Minibinder variants against V-type ATP synthase subunit F

The target was V-type ATP synthase subunit F from Bacillota.

Target sequence: MKMFLISDNNDTKTGLRLAGIEGVVAHKREEVMSALTNALNDRDIGIILLTEKLMDLVYEEVMNIKLRRDYPLIVEIPDRHGTMRDTDKITKYIREAIGLKI

Starting binder: PTPREIRKQNAFKALVEAILKRIAELQDIIDHGGNATEDDYENYEFLLGFEDGIYDFGFFDLGMTPDEVYDLIEEARNN

Co-folded model of the target and the binder:
Amino acid sequence: MKMFLISDNNDTKTGLRLAGIEGVVAHKREEVMSALTNALNDRDIGIILLTEKLMDLVYEEVMNIKLRRDYPLIVEIPDRHGTMRDTDKITKYIREAIGLKI
Amino acid sequence: PTPREIRKQNAFKALVEAILKRIAELQDIIDHGGNATEDDYENYEFLLGFEDGIYDFGFFDLGMTPDEVYDLIEEARNN
Repeated sequence: MKMFLISDNNDTKTGLRLAGIEGVVAHKREEVMSALTNALNDRDIGIILLTEKLMDLVYEEVMNIKLRRDYPLIVEIPDRHGTMRDTDKITKYIREAIGLKI
Repeated sequence: PTPREIRKQNAFKALVEAILKRIAELQDIIDHGGNATEDDYENYEFLLGFEDGIYDFGFFDLGMTPDEVYDLIEEARNN
């Protein structure tokens, strides 16, 4: 099982390649859709990663794919400055709920 | 669990393992290196931010219980 990244920038591609995740850089909607379609046709790819900008660009198409398939997983890469928001609060709340059982 | 659910959880676990392994490598470089580069610190912070998003994906997108997400992450952290 492989993971595949579609990124709007080279820094994210390079950073995840060092984690063993290969990918491509795409900027235009057509490039993103072509890369996404190719990845969906690769039976060895179990996770497709999209950077936040590209997920926004093809949001409706990704949602349609998820309605028809539950595999491969399609995961959004958070903005490296935007990850300190509501998701941090939700994760912290879940951990507290498990431990405290209010 | 169904074979379909196992397949999805295994894929998610592979992502978690890759990210946590790289975070651990960068942590070791930072803790033991006079040689940690500015790139190493930037990648470390980026991957820590991505790790936080992993919890949300497991819970909201995969429908895993909080216990299941914690167990998966602890298992990945110990590998």

All structures and outcomes here were computed predictions, not measurements.

The first candidate carried R4S in binder helix 1, where the arginine only grazed target D70. After this swap, the binder showed a predicted gain in affinity over the starting design. S4 formed a hydrogen bond to D70, suggesting that a short polar group was better placed here than a long, flexible one. This candidate became the incumbent.

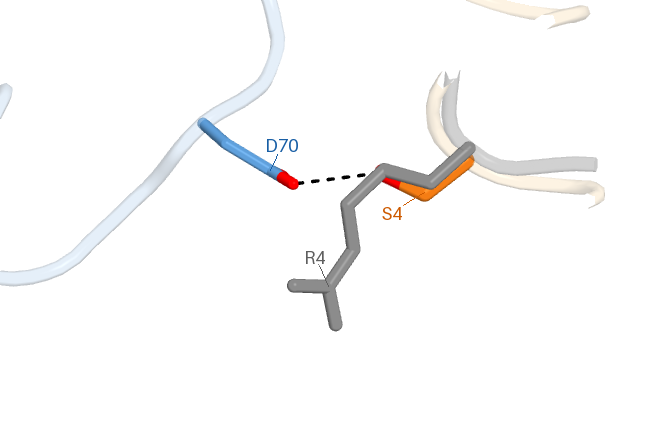
R4S beside target D70, with the old side chain gray, the new one orange and target residues blue. The close-ups each come from a single predicted structure, whose polar contacts are dashed; some don't hold up in repeat predictions, and the text doesn't count them.

L15F replaced a helix 1 leucine that rested against target M3, I47 and L49. The swap was expected to weaken binding. F15 kept those partners and reached target I21, but binder A11 lost target I47. The ring may have crowded a patch that leucine already filled, and L15 stayed.

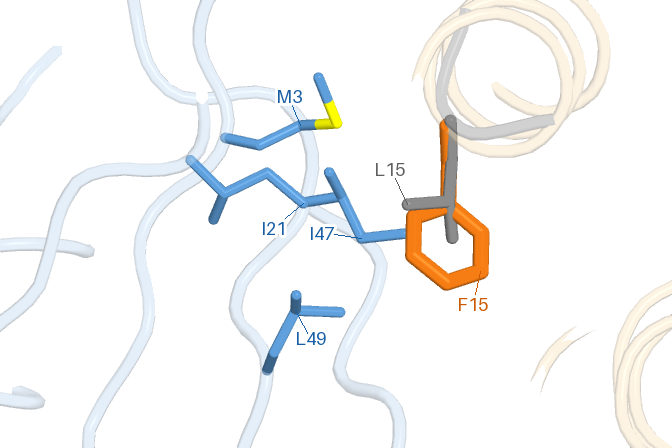
L15F among target M3, I21, I47 and L49, with the old binder laid onto the new pose.

A11L changed a helix 1 alanine that sat against target M1, I47 and L73. For this variant, the modelled interface bound worse. L11 added target G46 and Y71, but the binder shifted and its D39 lost a salt bridge to target R80. Alanine, which was retained, probably let the helix seat more closely.

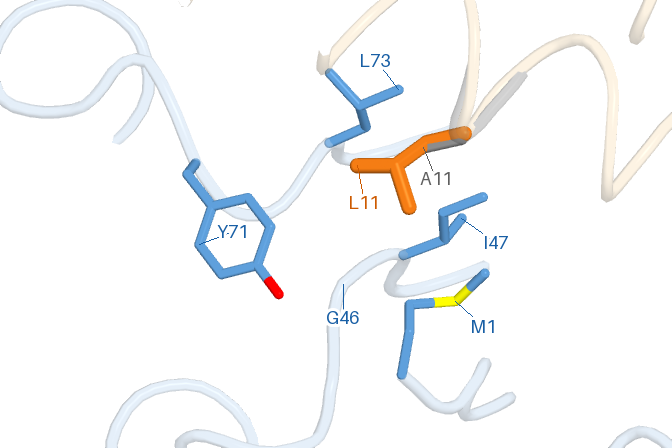
A11L among target M1, G46, I47, Y71 and L73, with the old binder laid onto the new pose.

G53S added a side chain in helix 2, where glycine had no lasting target contact. Predicted binding was better than the incumbent's. S53 brushed target E76, I77 and P78, while binder F50 gained target L16. Serine may have filled a small gap or steadied the helix, and it was carried forward.

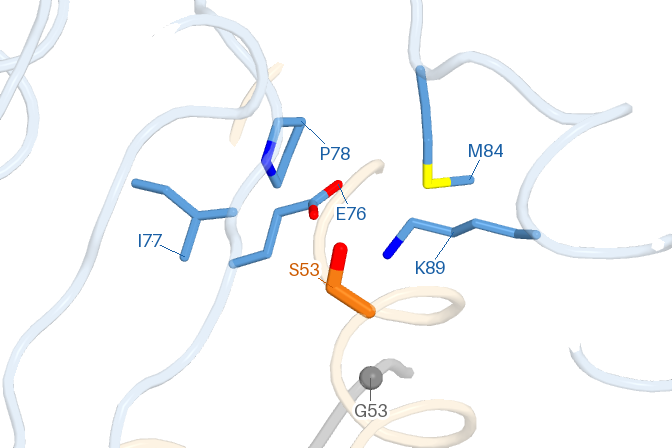
G53S near target E76, I77 and P78.

D56F replaced a helix 2 aspartate that also lacked a steady target partner. After the swap, the binder showed a computed loss in affinity. F56 found no partner either, so the contacts did not explain the result. The incumbent kept D56.

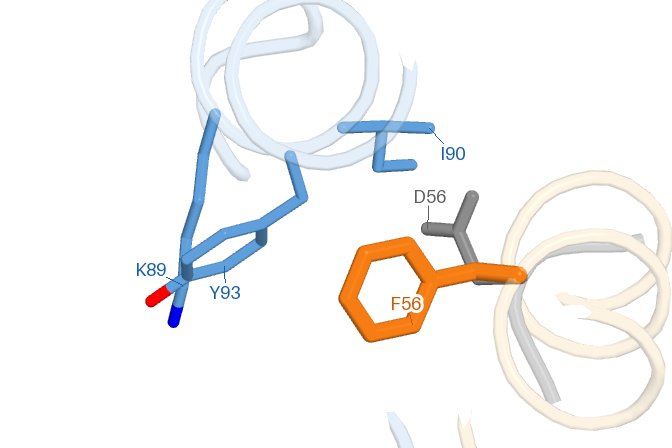
D56F near target K89, I90 and Y93.

The next candidate combined F46M, D56E and F59M in helix 2. Binder F46 had lain against target T12, L16, P78, D79 and R80, and binder F59 against target Y93, while D56 had no regular partner. The swaps were expected to leave binding as it was. M46 traded target P78 for G15, E56 sat near the like charge of target D88, and M59 skimmed target I94. Binder E42 also met target R80. Methionine plausibly supplied enough nonpolar bulk at position 46, though opposing effects could have cancelled. None of the swaps was kept.

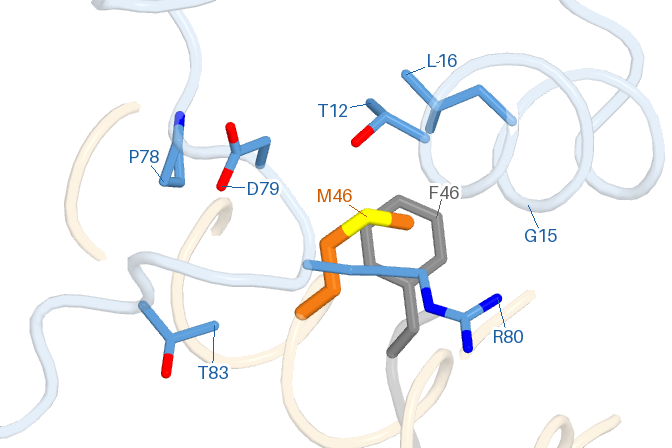
F46M among target T12, G15, L16, P78, D79 and R80.

F46S, D56S and F59N changed the same positions, again replacing the rings that lay on the target's L16 and R80 patch and on its Y93. For this variant, the interface was predicted to bind far worse, and the incumbent stood. The binder could not be placed reliably. Losing two large nonpolar side chains was a likely cause, but no single swap could be blamed.

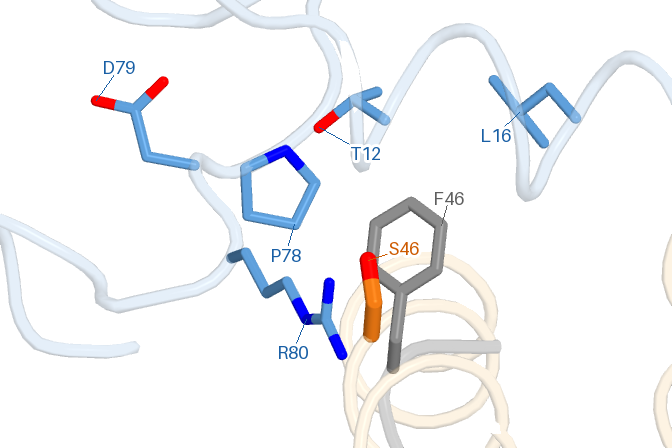
F46S with target T12, L16, P78, D79 and R80.

F12L changed a helix 1 ring that lightly touched target I47 and L73. Computed binding surpassed the incumbent's, and the swap was adopted. L12 made the same faint contacts, while binder L15 lost target I47, so the contacts gave no clear reason for the gain.

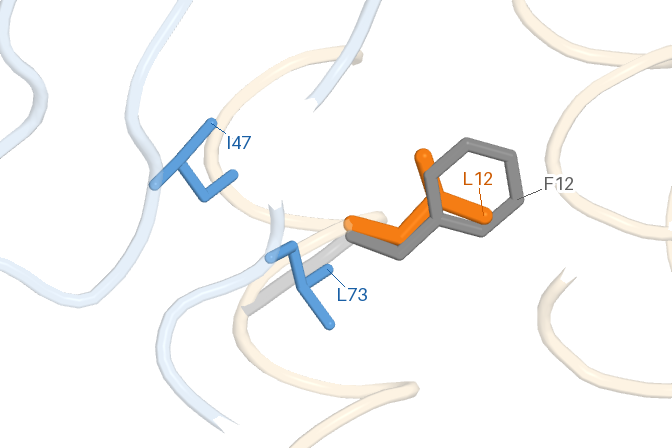
F12L beside target I47 and L73.

I19R replaced a helix 1 isoleucine that just reached target L16 and I21. After this swap, the binder showed a large predicted loss in affinity. No dependable pose emerged, perhaps because a long, charged side chain could not be accommodated beside those nonpolar residues. I19 remained.

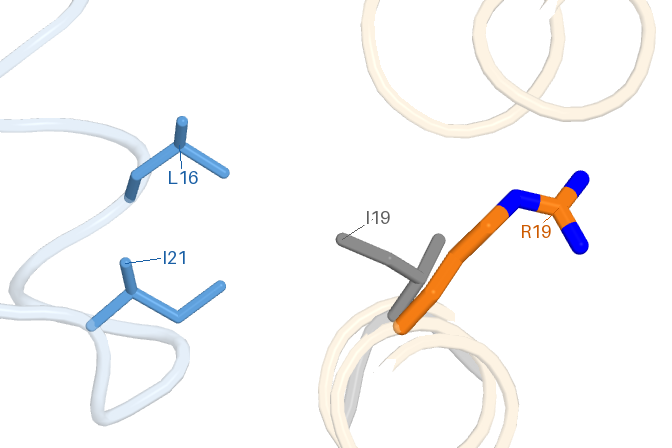
I19R near target L16 and I21, with the variant laid onto the earlier pose.

F46A removed the helix 2 ring then covering target L16, P78, D79 and R80. It was expected to weaken binding greatly and was dropped. A46 held only target P78, the pose moved, and binder R22 and F50 lost target A19 and L16, respectively. Together with the methionine and serine candidates, this suggested that position 46 needed a sizeable nonpolar side chain.

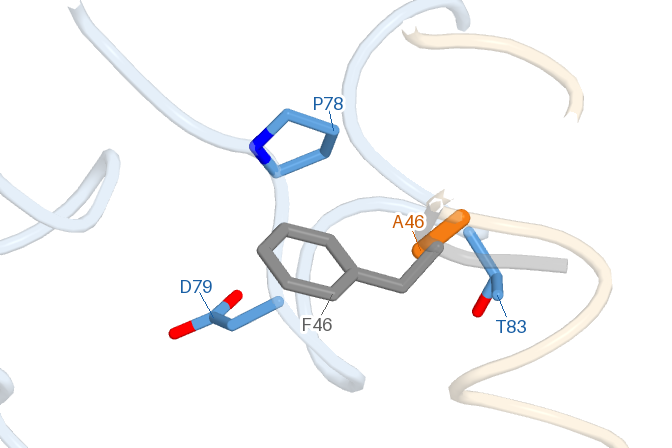
F46A near target P78, D79 and T83, with the old binder laid onto the new pose.

E51M altered a helix 2 glutamate with no consistent target contact. For this variant, the modelled interface bound better. M51 grazed target I90 in a shifted pose. Binder L15 regained target I47, binder N43 hydrogen-bonded to target R80 as the binder's D39 salt bridge lapsed, and binder F46 exchanged target P78 and D79 for I77. The benefit may have come from this reseating as much as from the new nonpolar contact. M51 joined the incumbent.

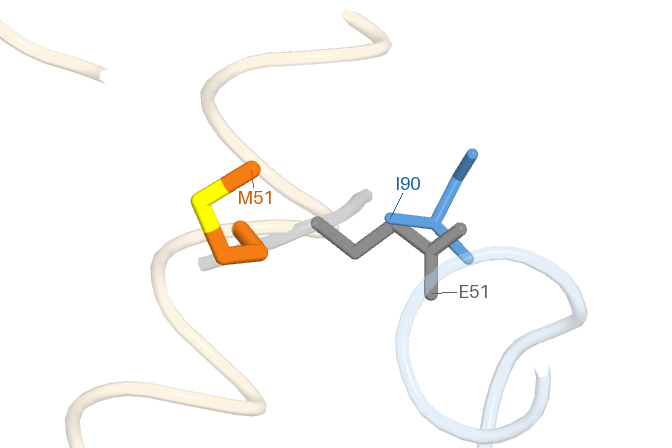
E51M beside target I90, with the old binder laid onto the new pose.

F50Y added a hydroxyl to a helix 2 ring resting on target I77 and P78. Predicted binding was far worse than the incumbent's. Y50 reached target L49 and hydrogen-bonded to the backbone of target E76, and binder L62 met target L73, but binder S53 lost target P78. The new bond may not have repaid the cost of fitting a larger, more polar group into a tight nonpolar site. The swap was rejected.

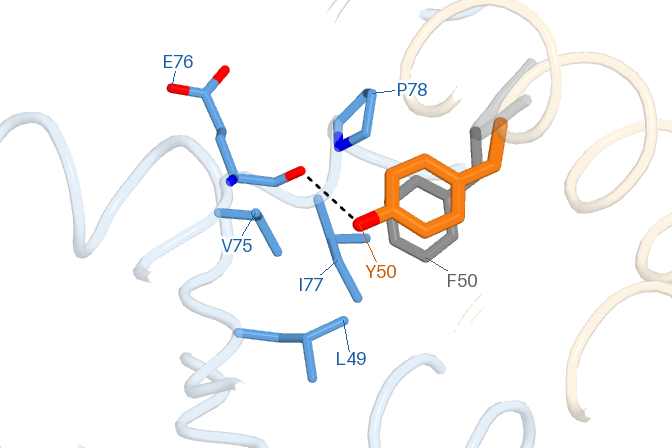
F50Y among target L49, V75, E76, I77 and P78.

Y55I replaced a helix 2 tyrosine in marginal contact with target I90. After the swap, the binder showed computed parity in affinity with the incumbent. The pose shifted, with I55 settling on target T91 and binder L48 and F50 gaining target I102 and L49, respectively. The two arrangements were apparently comparable, and Y55 stayed.

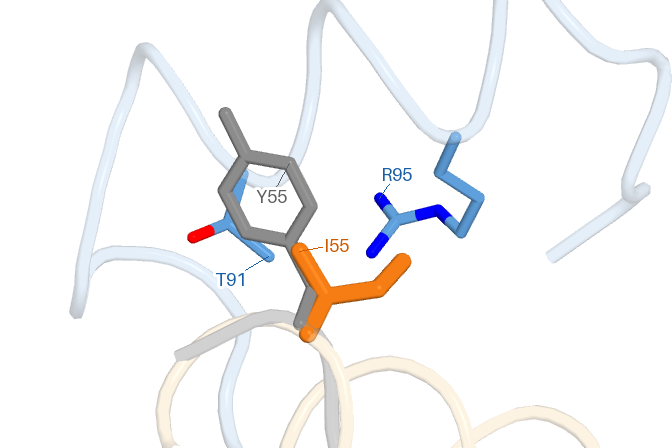
Y55I near target T91 and R95, with the old binder laid onto the new pose.

F50W enlarged the binder ring lying on target I77 and P78. It was expected to weaken binding and was not kept. W50 retained both partners and added target L16 and L49. As with tyrosine, more contacts accompanied a poorer result, hinting at limited room.

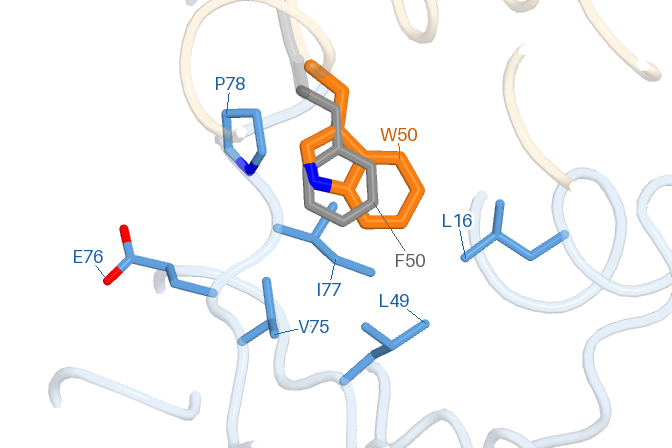
F50W among target L16, L49, I77 and P78.

Another candidate joined R7I and L15W in helix 1 with D61Q in helix 2. Binder R7 had leaned on target Y71, and binder L15 on target M3, I47 and L49, while binder D61 formed a salt bridge with target K66. For this variant, the interface was predicted to bind far worse, so all three swaps were discarded. No trustworthy pose was found. Crowding at position 15 would agree with L15F, but the other swaps, including removal of the charge facing K66, could also have contributed.

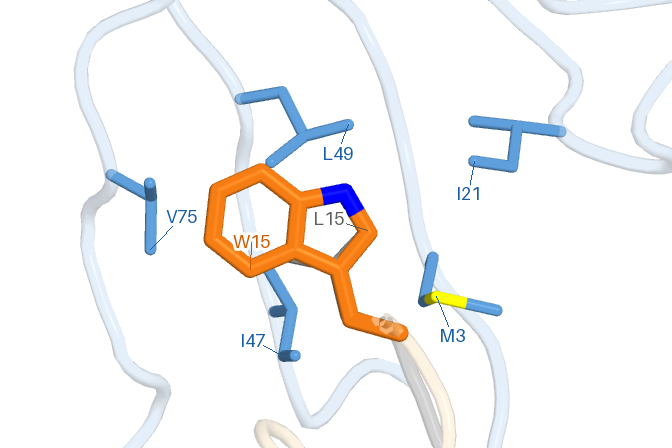
L15W among target M3, I21, I47, L49 and V75, with the variant laid onto the earlier pose.

V16A and A18K in helix 1 came with F50V in helix 2. On the binder, V16 had no persistent partner, A18 brushed target M3 and A19, and F50 lay on target I77 and P78. Predicted binding was better than the incumbent's, and all three swaps were kept. A16 still lacked a partner, K18 lay against target M3 and I21, and V50 held only target I77. Binder S53 lost target P78, but binder D39 and E42 formed salt bridges to target R80, with D39 adding a backbone hydrogen bond. Lysine's hydrocarbon stem may have improved packing, and valine may have let helix 2 settle, but no swap was tested alone.

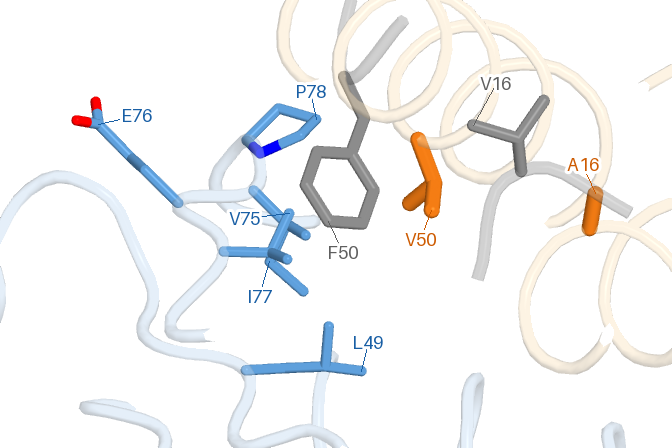
F50V and V16A, with target L49, V75, E76, I77 and P78.

That candidate was the best overall and was predicted to bind far better than the start. It carried R4S, F12L, V16A, A18K, F50V, E51M and G53S.

Final binder: PTPSEIRKQNALKALAEKILKRIAELQDIIDHGGNATEDDYENYEFLLGVMDSIYDFGFFDLGMTPDEVYDLIEEARNN

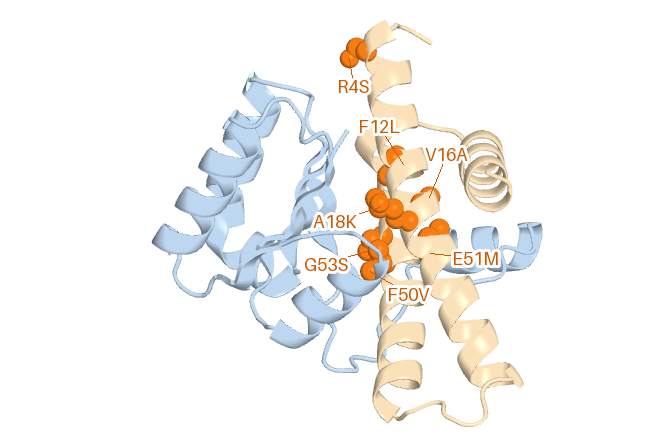
The final complex, with the target pale blue, the binder pale orange and side chains that differ from the start as orange spheres.

The predictions favored a closely fitted nonpolar center. On binder helix 1, this meant a small A11 against target I47 and L73, a medium-sized L15 against target M3, I47 and L49, and a nonpolar I19. On helix 2, it meant substantial nonpolar bulk at position 46, facing target L16 and P78 to R80, and nothing larger than phenylalanine at position 50, beside target I77. Leucine at binder position 12 and methionine at 51 were also preferred, for less evident reasons. Binder F57, never varied, covered target L73 and V75, while binder I23, Y44, L48, Y55, Y70 and I73 lined the target's C-terminal stretch from I94 to I102.

Around that center, the predictions favored small hydrogen-bonding residues at binder positions 4 and 53, facing target D70 and the target E76 backbone. The best model also paired binder K8 with target D70, binder D39 and E42 with target R80, binder D52 with target R95, and binder D61 with target K66, although these salt bridges were not tested individually. The predictions argued against extra bulk at binder positions 11, 15 and 50, arginine at 19, a small residue at 46 and phenylalanine at 56.